# Side-chain requirements of a nanobody against DDX59

The nanobody examined here covers a largely helical surface of the human probable ATP-dependent RNA helicase DDX59, where hydrophobic side chains lie among lysines and loops contribute acidic residues. All structures and outcomes are computed rather than measured, so every statement about binding is a prediction.

Target sequence: NVRQIILWVEDPAKKKKLFEILNDKKLFKPPVLVFVDCKLGADLLSEAVQKITGLKSISIHSEKSQIERKNILKGLLEGDYEVVVSTGVLGRGLDLISVRLVVNFDMPSSMDEYVHQIGRVGRLGQNGTAITFINNNSKRLFWDIAKRVKPTGSILPPQLLNSP

Starting nanobody: QVQLQESGGGLVQPGSSLRLSCAASGFTFDDYAMHWVRQAPGKGPEWVSSIVGSGGDTNYATSVKGRFSISRDNPSKTLYLQMNSLRPEDSAVYYCARYSYDNNHYETSGFDYRGQGTQVTVSS

Here is the predicted structure of the unmutated complex.
Amino acid sequence: NVRQIILWVEDPAKKKKLFEILNDKKLFKPPVLVFVDCKLGADLLSEAVQKITGLKSISIHSEKSQIERKNILKGLLEGDYEVVVSTGVLGRGLDLISVRLVVNFDMPSSMDEYVHQIGRVGRLGQNGTAITFINNNSKRLFWDIAKRVKPTGSILPPQLLNSP
Amino acid sequence: QVQLQESGGGLVQPGSSLRLSCAASGFTFDDYAMHWVRQAPGKGPEWVSSIVGSGGDTNYATSVKGRFSISRDNPSKTLYLQMNSLRPEDSAVYYCARYSYDNNHYETSGFDYRGQGTQVTVSS
């Protein structure tokens, strides 16, 4: 029960699109989990979210200790954070996390990773949304994304569908 | 283009109140946390207060907490700072600001100051 939305977003425009999503009252259901492809990017983007929007934001990635990661994930469930920016590796405890909105700010490097990331959205009996930003950097996955998402009825970006 | 225009400053006695306004245009005001920053002569900029885009959460520098109140009216795209119990050390040019973002998809580029500021002078 995960609505998968694919948006064509060039890298310089990704922050603006994310902030539009976080400010959209129909989409923004805190807590929100945002995935990026590097640890420094997670730290920088979480700081930018807090500075730009004022929302309570924190990063999580493998350079955080296991205790820190456990405490951040607990705080996420308890409402201490509105946005958590993570690399794709959250470690143990991922199956304890269920959110209403995931944003793949960076498209993951594989479809297996994509499936794991959107699996943070919804549980039996709950609906959720996964929004993924895509551009030519992920061209090798365009077919696989289209194959997975097209049957759900979601409209795919024409730039993805018309890629040579 | 982003425009921010501050008003409401003046010369007042200690203990007085002032209400600053900041008219915003050229961007989606509701999407941005807004900030008040002040600069006294010969000093660097000092962050004063912030408010989230929705208006629900606020934050204050310790030097003004309990005396100043930040608010916003999103329909009119206006940011406010109510300053009570003013002290001579509050004398400064007050700017409203937002953070900007540019060429790197993860980073901010710092406060975006677009107005001339409004002078607040507290003296007996």
């Amino acid at each position: 029960n995960v609505r998968q939305i694919i948006l064509w977003v060039e890298d310089p425009a990704k922050k603006k699109k994310l902030f539009e999503i976080l400010n959209d009252k129909k989409l923004f259901k805190p807590p929100v989990l945002v995935f990026v492809d590097c640890k420094l990017g997670a730290d920088l983007l979480s700081e930018a979210v807090q500075k730009i929007t004022g929302l309570k934001s924190i990063s999580i990635h493998s350079e955080k200790s296991q205790i820190e990661r456990k405490n951040i994930l607990k705080g996420l469930l308890e409402g201490d954070y509105e946005v958590v920016v993570s690399t794709g590796v959250l470690g143990r405890g991922l199956d304890l996390i269920s959110v209403r909105l995931v944003v793949n700010f960076d498209m993951p490097s594989s479809m297996d990773e994509y499936v794991h990331q959107i699996g943070r959205v919804g549980r039996l009996g709950q609906n959720g949304t996964a929004i993924t930003f895509i551009n030519n950097n992920s061209k090798r996955l365009f077919w696989d994304i289209a194959k997975r998402v097209k049957p759900t009825g979601s409209i795919l970006p024409p730039q993805l569908l018309n890629s040579p | 283009q982003v425009q921010l225009q501050e008003s409401g400053g003046g010369l007042v006695q200690p203990g007085s109140s002032l209400r600053l306004s900041c008219a915003a245009s050229g961007f989606t005001f509701d999407d941005y946390a807004m900030h008040w920053v002040r600069q006294a002569p010969g000093k660097g900029p000092e962050w004063v207060s912030s408010i989230v885009g929705s208006g629900g959460d606020t934050n204050y520098a310790t030097s003004v907490k309990g005396r100043f109140s930040i608010s916003r009216d999103n329909p009119s795209k206006t940011l406010y700072l109510q300053m009570n119990s003013l002290r001579p050390e509050d004398s400064a040019v007050y700017y409203c600001a937002r953070y900007s973002y540019d060429n790197n998809h993860y980073e901010t580029s710092g406060f975006d100051y677009r107005g001339q500021g409004t002078q607040v002078t507290v003296s007996s």

Numbering is sequential along each chain and follows no antibody scheme. Initially, CDR3 supplies most of the interface. Its Tyr101 lies against target Lys15, Lys16, Phe19 and Ile52, while its Tyr106 sits among target Val36, Cys38, Gly41, Leu44 and Phe105.

## Design 1: p.Ser100Ala and p.His105Trp

The predicted verdict on p.Ser100Ala with p.His105Trp is a loss. In the starting CDR3, Ser100 grazes target Ile52, while His105 contacts target Asp11 and Phe105 and makes a backbone hydrogen bond to Lys15. The variant has no reliable pose. Tryptophan may be too bulky, although neither substitution is isolated.

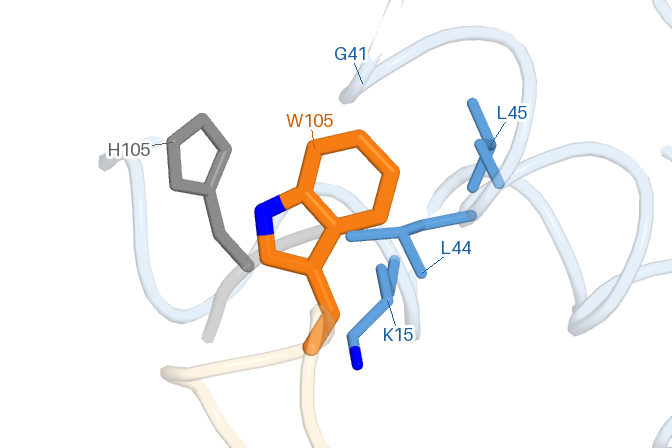
Binder p.His105Trp near target Lys15, Gly41, Leu44 and Leu45, with the old binder overlaid on the new pose (old side chain gray, new orange, target blue). The close-ups each come from a single predicted structure, whose polar contacts are dashed; the text goes by what most predictions agree on, which may be fewer bonds.

## Design 2: p.His35Trp and p.Tyr99Glu

Carrying p.His35Trp and p.Tyr99Glu, the binder is expected to attach less firmly. CDR1 His35 originally brushes target Lys51, and CDR3 Tyr99 rests on target Lys51 and Ile52. The variant cannot be placed confidently, perhaps owing to crowding or lost aromatic packing.

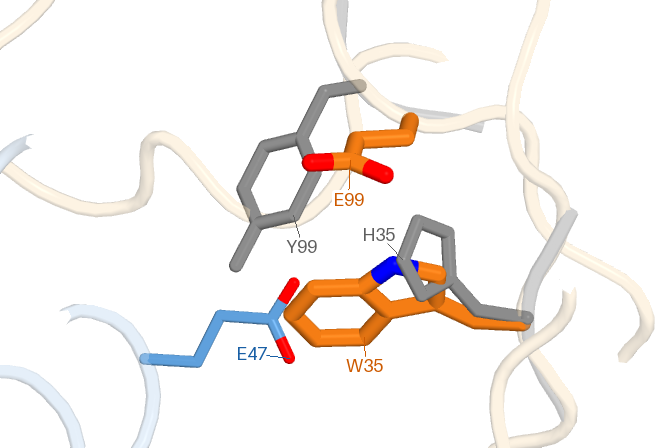
Binder p.Tyr99Glu and p.His35Trp with target Glu47, the old binder overlaid on the new pose.

## Design 3: p.Tyr32Ile and p.Tyr106Arg

For the p.Tyr32Ile, p.Tyr106Arg variant, predicted affinity falls. CDR1 Tyr32 ordinarily covers target Ile52, and binder Tyr106 combines hydrophobic packing with hydrogen bonds to target Asp37 and Asp106. Arginine could complement those acids but probably suits the nonpolar surroundings poorly. No dependable pose emerges, and the start remains the running best.

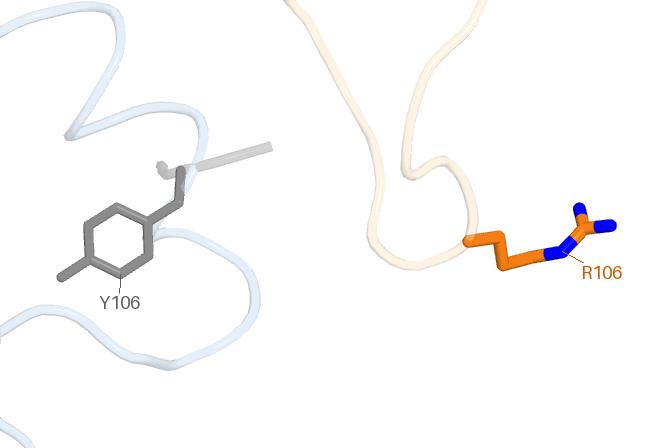
Binder p.Tyr106Arg, the old binder overlaid on the new pose, with no target residue near enough to draw.

## Design 4: p.Ser100Gly, p.Asn103Ser and p.Thr108Leu

Together, p.Ser100Gly, p.Asn103Ser and p.Thr108Leu register a predicted gain. Within CDR3, position 100 still grazes target Ile52, and Ser103 lightly touches target Pro12, where asparagine has no steady contact. Leu108 keeps threonine's contacts with target Ala48 and Ile52 and adds Lys51. Its longer nonpolar side chain plausibly covers this helix better, but the gain belongs to the set, and all three are carried forward.

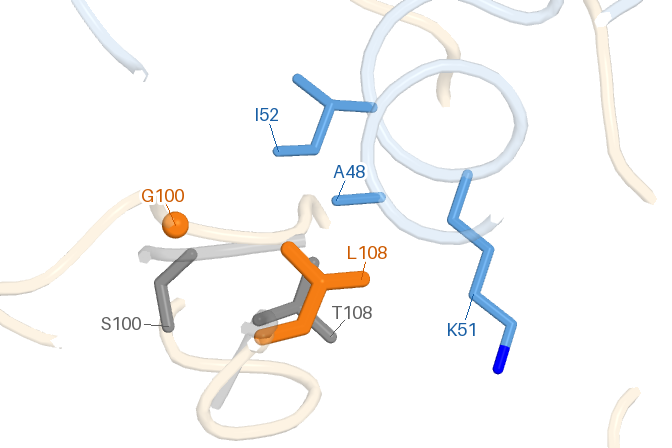
Binder p.Thr108Leu and p.Ser100Gly beside target Ala48, Lys51 and Ile52.

## Design 5: p.Asn104Ala

With p.Asn104Ala, the binder is predicted to attach about as firmly as the running best. This CDR3 position keeps its backbone hydrogen bond to target Lys15, suggesting that the side-chain amide is dispensable. Binder Tyr101 and His105 lose packing on target Lys15 and Lys14, respectively. Alanine is not retained.

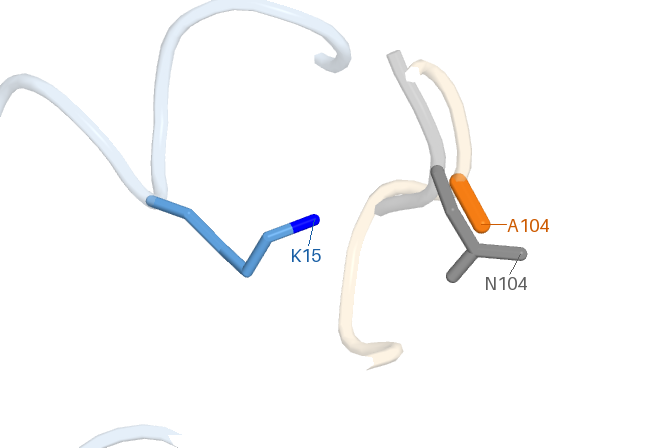
Binder p.Asn104Ala beside target Lys15.

## Design 6: p.Asp31Asn, p.Gly100Ser and p.Ser103Asn

For p.Asp31Asn with the reversions p.Gly100Ser and p.Ser103Asn, modelled affinity drops. In the running best, CDR1 Asp31 lies against target Asn23, while Gly100 and Ser103 only skim target Ile52 and Pro12. These modest contacts do not explain why the variant lacks a reliable pose.

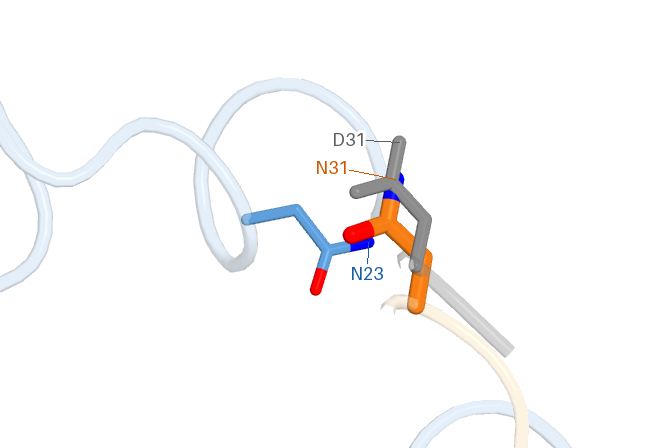
Binder p.Asp31Asn beside target Asn23.

## Design 7: p.His35Asn

The computed verdict on p.His35Asn is a large loss. Binder His35 scarcely reaches target Lys51, yet its replacement leaves no credible pose. Histidine may help support the binding loops, a role that its target contact would not reveal.

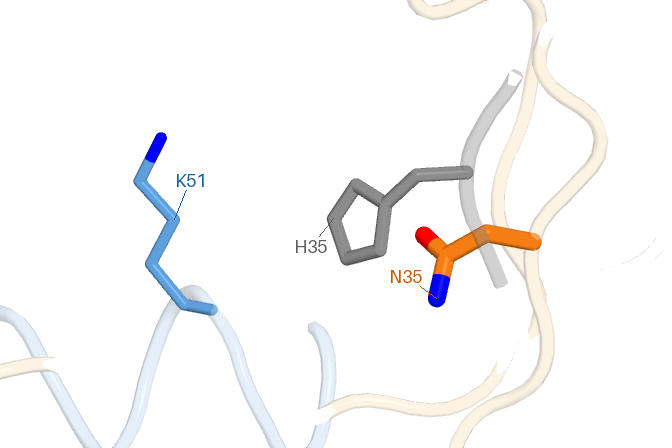
Binder p.His35Asn beside target Lys51.

## Design 8: p.Tyr32His, p.Gly100Ser and p.Ser103Asn

Carrying p.Tyr32His, p.Gly100Ser and p.Ser103Asn, the binder is expected to hold far less firmly. Its placement becomes uncertain. The smaller, more polar histidine may cover target Ile52 less well than tyrosine, although the CDR3 reversions could contribute.

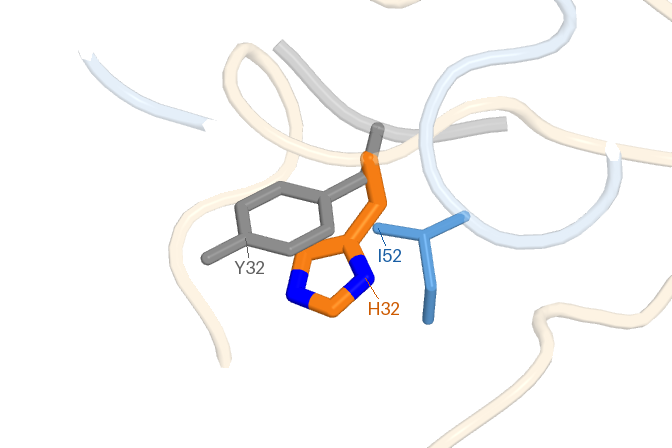
Binder p.Tyr32His beside target Ile52.

## Design 9: p.Gly100Ser, p.Ser103Asn and p.His105Phe

For p.Gly100Ser and p.Ser103Asn with p.His105Phe, predicted affinity falls steeply. In the running best, His105 meets target Asp11, Lys14 and Phe105; the variant has no trustworthy pose. A nonpolar ring may suit these charged neighbours poorly, but the reversions again confound the comparison. Design 4 remains the running best.

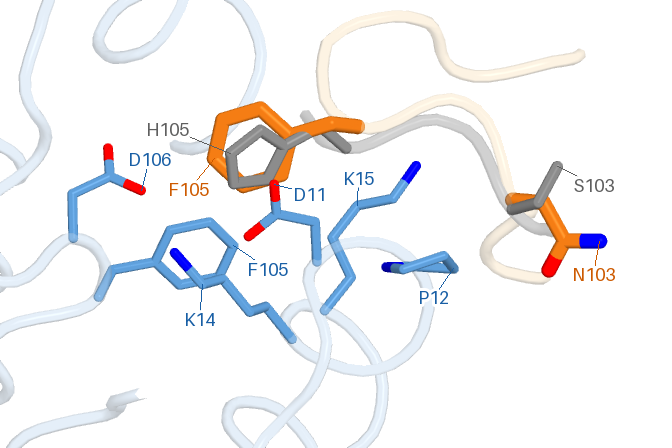
Binder p.His105Phe and p.Ser103Asn among target Asp11, Pro12, Lys14, Lys15, Phe105 and Asp106.

## Design 10: p.Asn104Gly

Assessed alone, p.Asn104Gly yields a predicted gain and is carried forward. Its backbone hydrogen bond to target Lys15 persists, and binder Ser103 adds another. Glycine's flexibility may let CDR3 settle around the lysine, apparently outweighing the loss of binder His105's packing on target Lys14 and binder Tyr106's hydrogen bond to target Asp37.

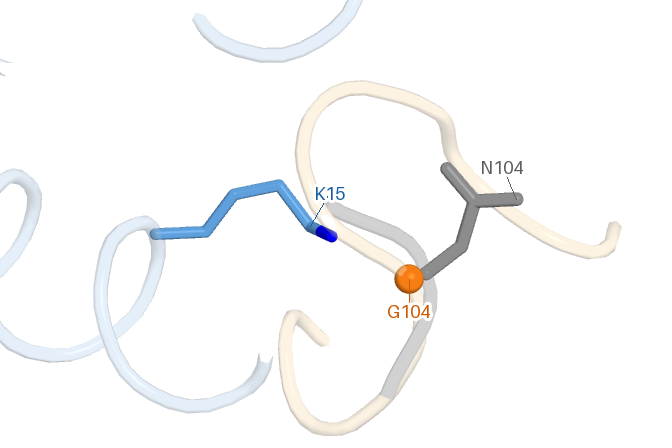
Binder p.Asn104Gly beside target Lys15.

## Design 11: p.Val52Arg

Carrying p.Val52Arg, the binder is predicted to attach far more firmly. Arginine preserves this CDR2 position's contact with target Gly54 and forms a salt bridge with target Glu82, while binder Gly53 gains a backbone-to-backbone hydrogen bond with target Thr53. Binder Asp57 also comes close to Glu82, a repulsion that the new positive charge probably offsets. This becomes the running best.

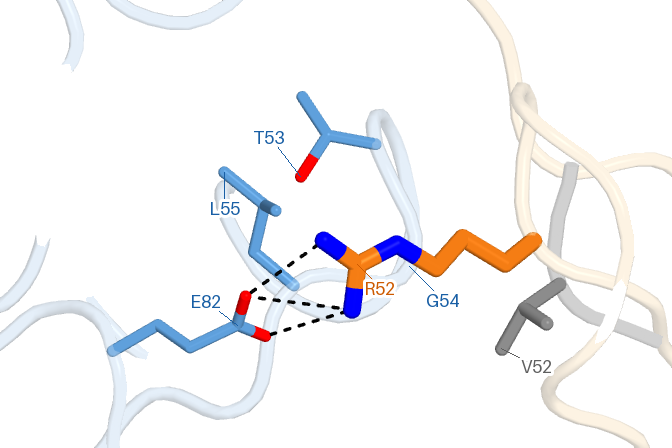
Binder p.Val52Arg beside target Thr53, Gly54, Leu55 and Glu82.

## Design 12: p.Asp31Asn

For the p.Asp31Asn variant, computed affinity stays roughly level. Either residue contacts target Asn23 and makes a backbone hydrogen bond to it, so the charge seems unnecessary. Binder Tyr99 gains a hydrogen bond to target Lys51 without evident benefit, and Asp31 is kept. The result points to the reversions as the cause of design 6's loss, although the backgrounds differ.

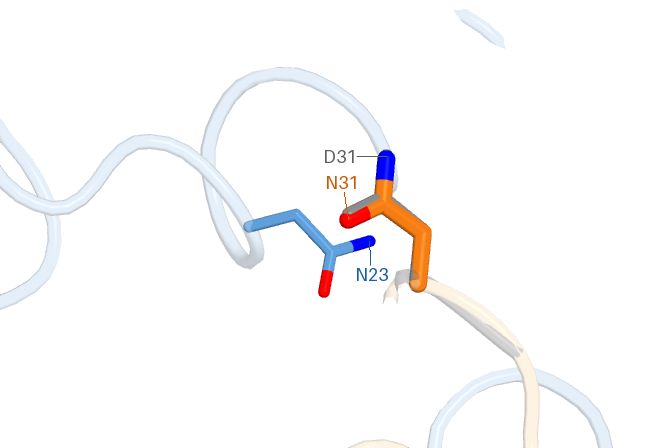
Binder p.Asp31Asn with target Asn23.

## Design 13: p.Tyr101Trp, p.Tyr106His and p.Glu107Tyr

The predicted verdict on p.Tyr101Trp, p.Tyr106His and p.Glu107Tyr is a large loss. In CDR3, Trp101 retains target Lys16, Phe19 and Ile52 but loses Lys15. Position 107 stays on target Leu44, but its backbone hydrogen bond moves from Lys15 to Lys51. Binder His106 merely brushes target Lys15 and Ala48, forfeiting tyrosine's extensive packing. That may be the main cost, although CDR2 also loses contacts as CDR1 gains some with target Phe19.

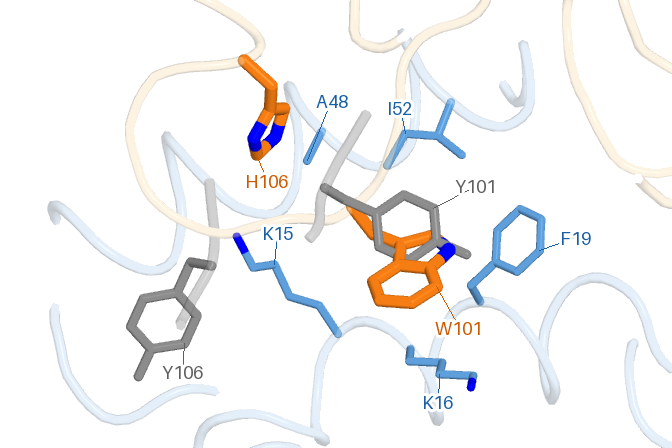
Binder p.Tyr106His and p.Tyr101Trp with target Lys15, Lys16, Phe19, Ala48 and Ile52, the old binder overlaid on the new pose.

## Design 14: p.Tyr32Lys and p.Arg52Lys

With p.Tyr32Lys and p.Arg52Lys, the binder is expected to attach much less firmly. Binder Lys52 keeps target Gly54 and the Glu82 salt bridge and adds Leu55, whereas Lys32 hardly reaches target Ile52. Binder His35 and Tyr101 also lose hydrogen bonds to target Lys51 and Lys15, respectively. Removal of the aromatic ring is the likelier cause, though it is not isolated.

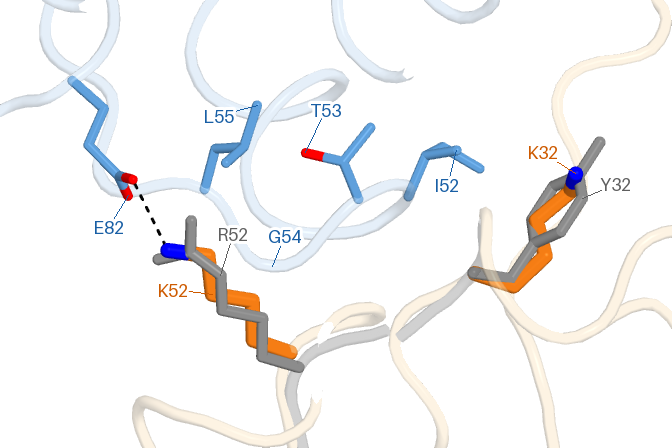
Binder p.Arg52Lys and p.Tyr32Lys beside target Ile52, Thr53, Gly54, Leu55 and Glu82.

## The resulting interface

Design 11 is the overall best and is predicted to bind far better than the start. It carries p.Val52Arg, p.Ser100Gly, p.Asn103Ser, p.Asn104Gly and p.Thr108Leu.

Final nanobody: QVQLQESGGGLVQPGSSLRLSCAASGFTFDDYAMHWVRQAPGKGPEWVSSIRGSGGDTNYATSVKGRFSISRDNPSKTLYLQMNSLRPEDSAVYYCARYGYDSGHYELSGFDYRGQGTQVTVSS

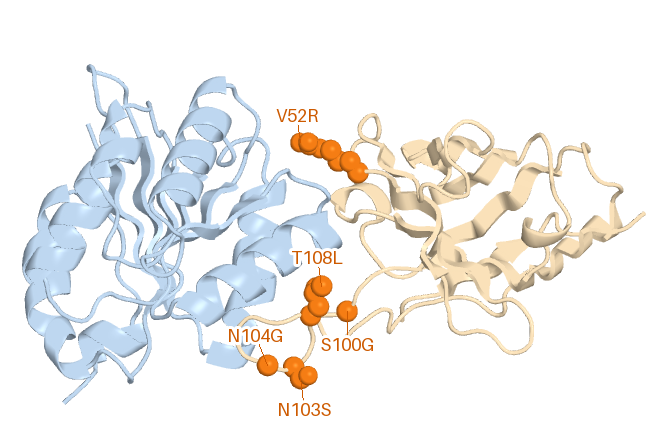
The final complex, with the target pale blue, the binder pale orange and side chains differing from the start as orange spheres.

The predictions favor a binder that covers target Ile52 with aromatic and aliphatic side chains, here Tyr32, Tyr99, Tyr101 and Leu108, and seats Tyr106 on the hydrophobic patch around target Leu44. They favor backbone hydrogen bonds from CDR3 to target Lys15, aided by glycine at binder position 104, and a long, positive side chain at binder position 52 to reach target Glu82. Binder Gly100, Ser103 and Leu108 are best kept together, while position 31 accepts aspartate or asparagine. The clearest substitution to avoid is asparagine for binder His35, which in the final model hydrogen-bonds to the backbone of target Lys51. On the weaker evidence of combined substitutions, the predictions also disfavor larger hydrophobic rings at binder positions 35 and 105, and replacement of the interface tyrosines.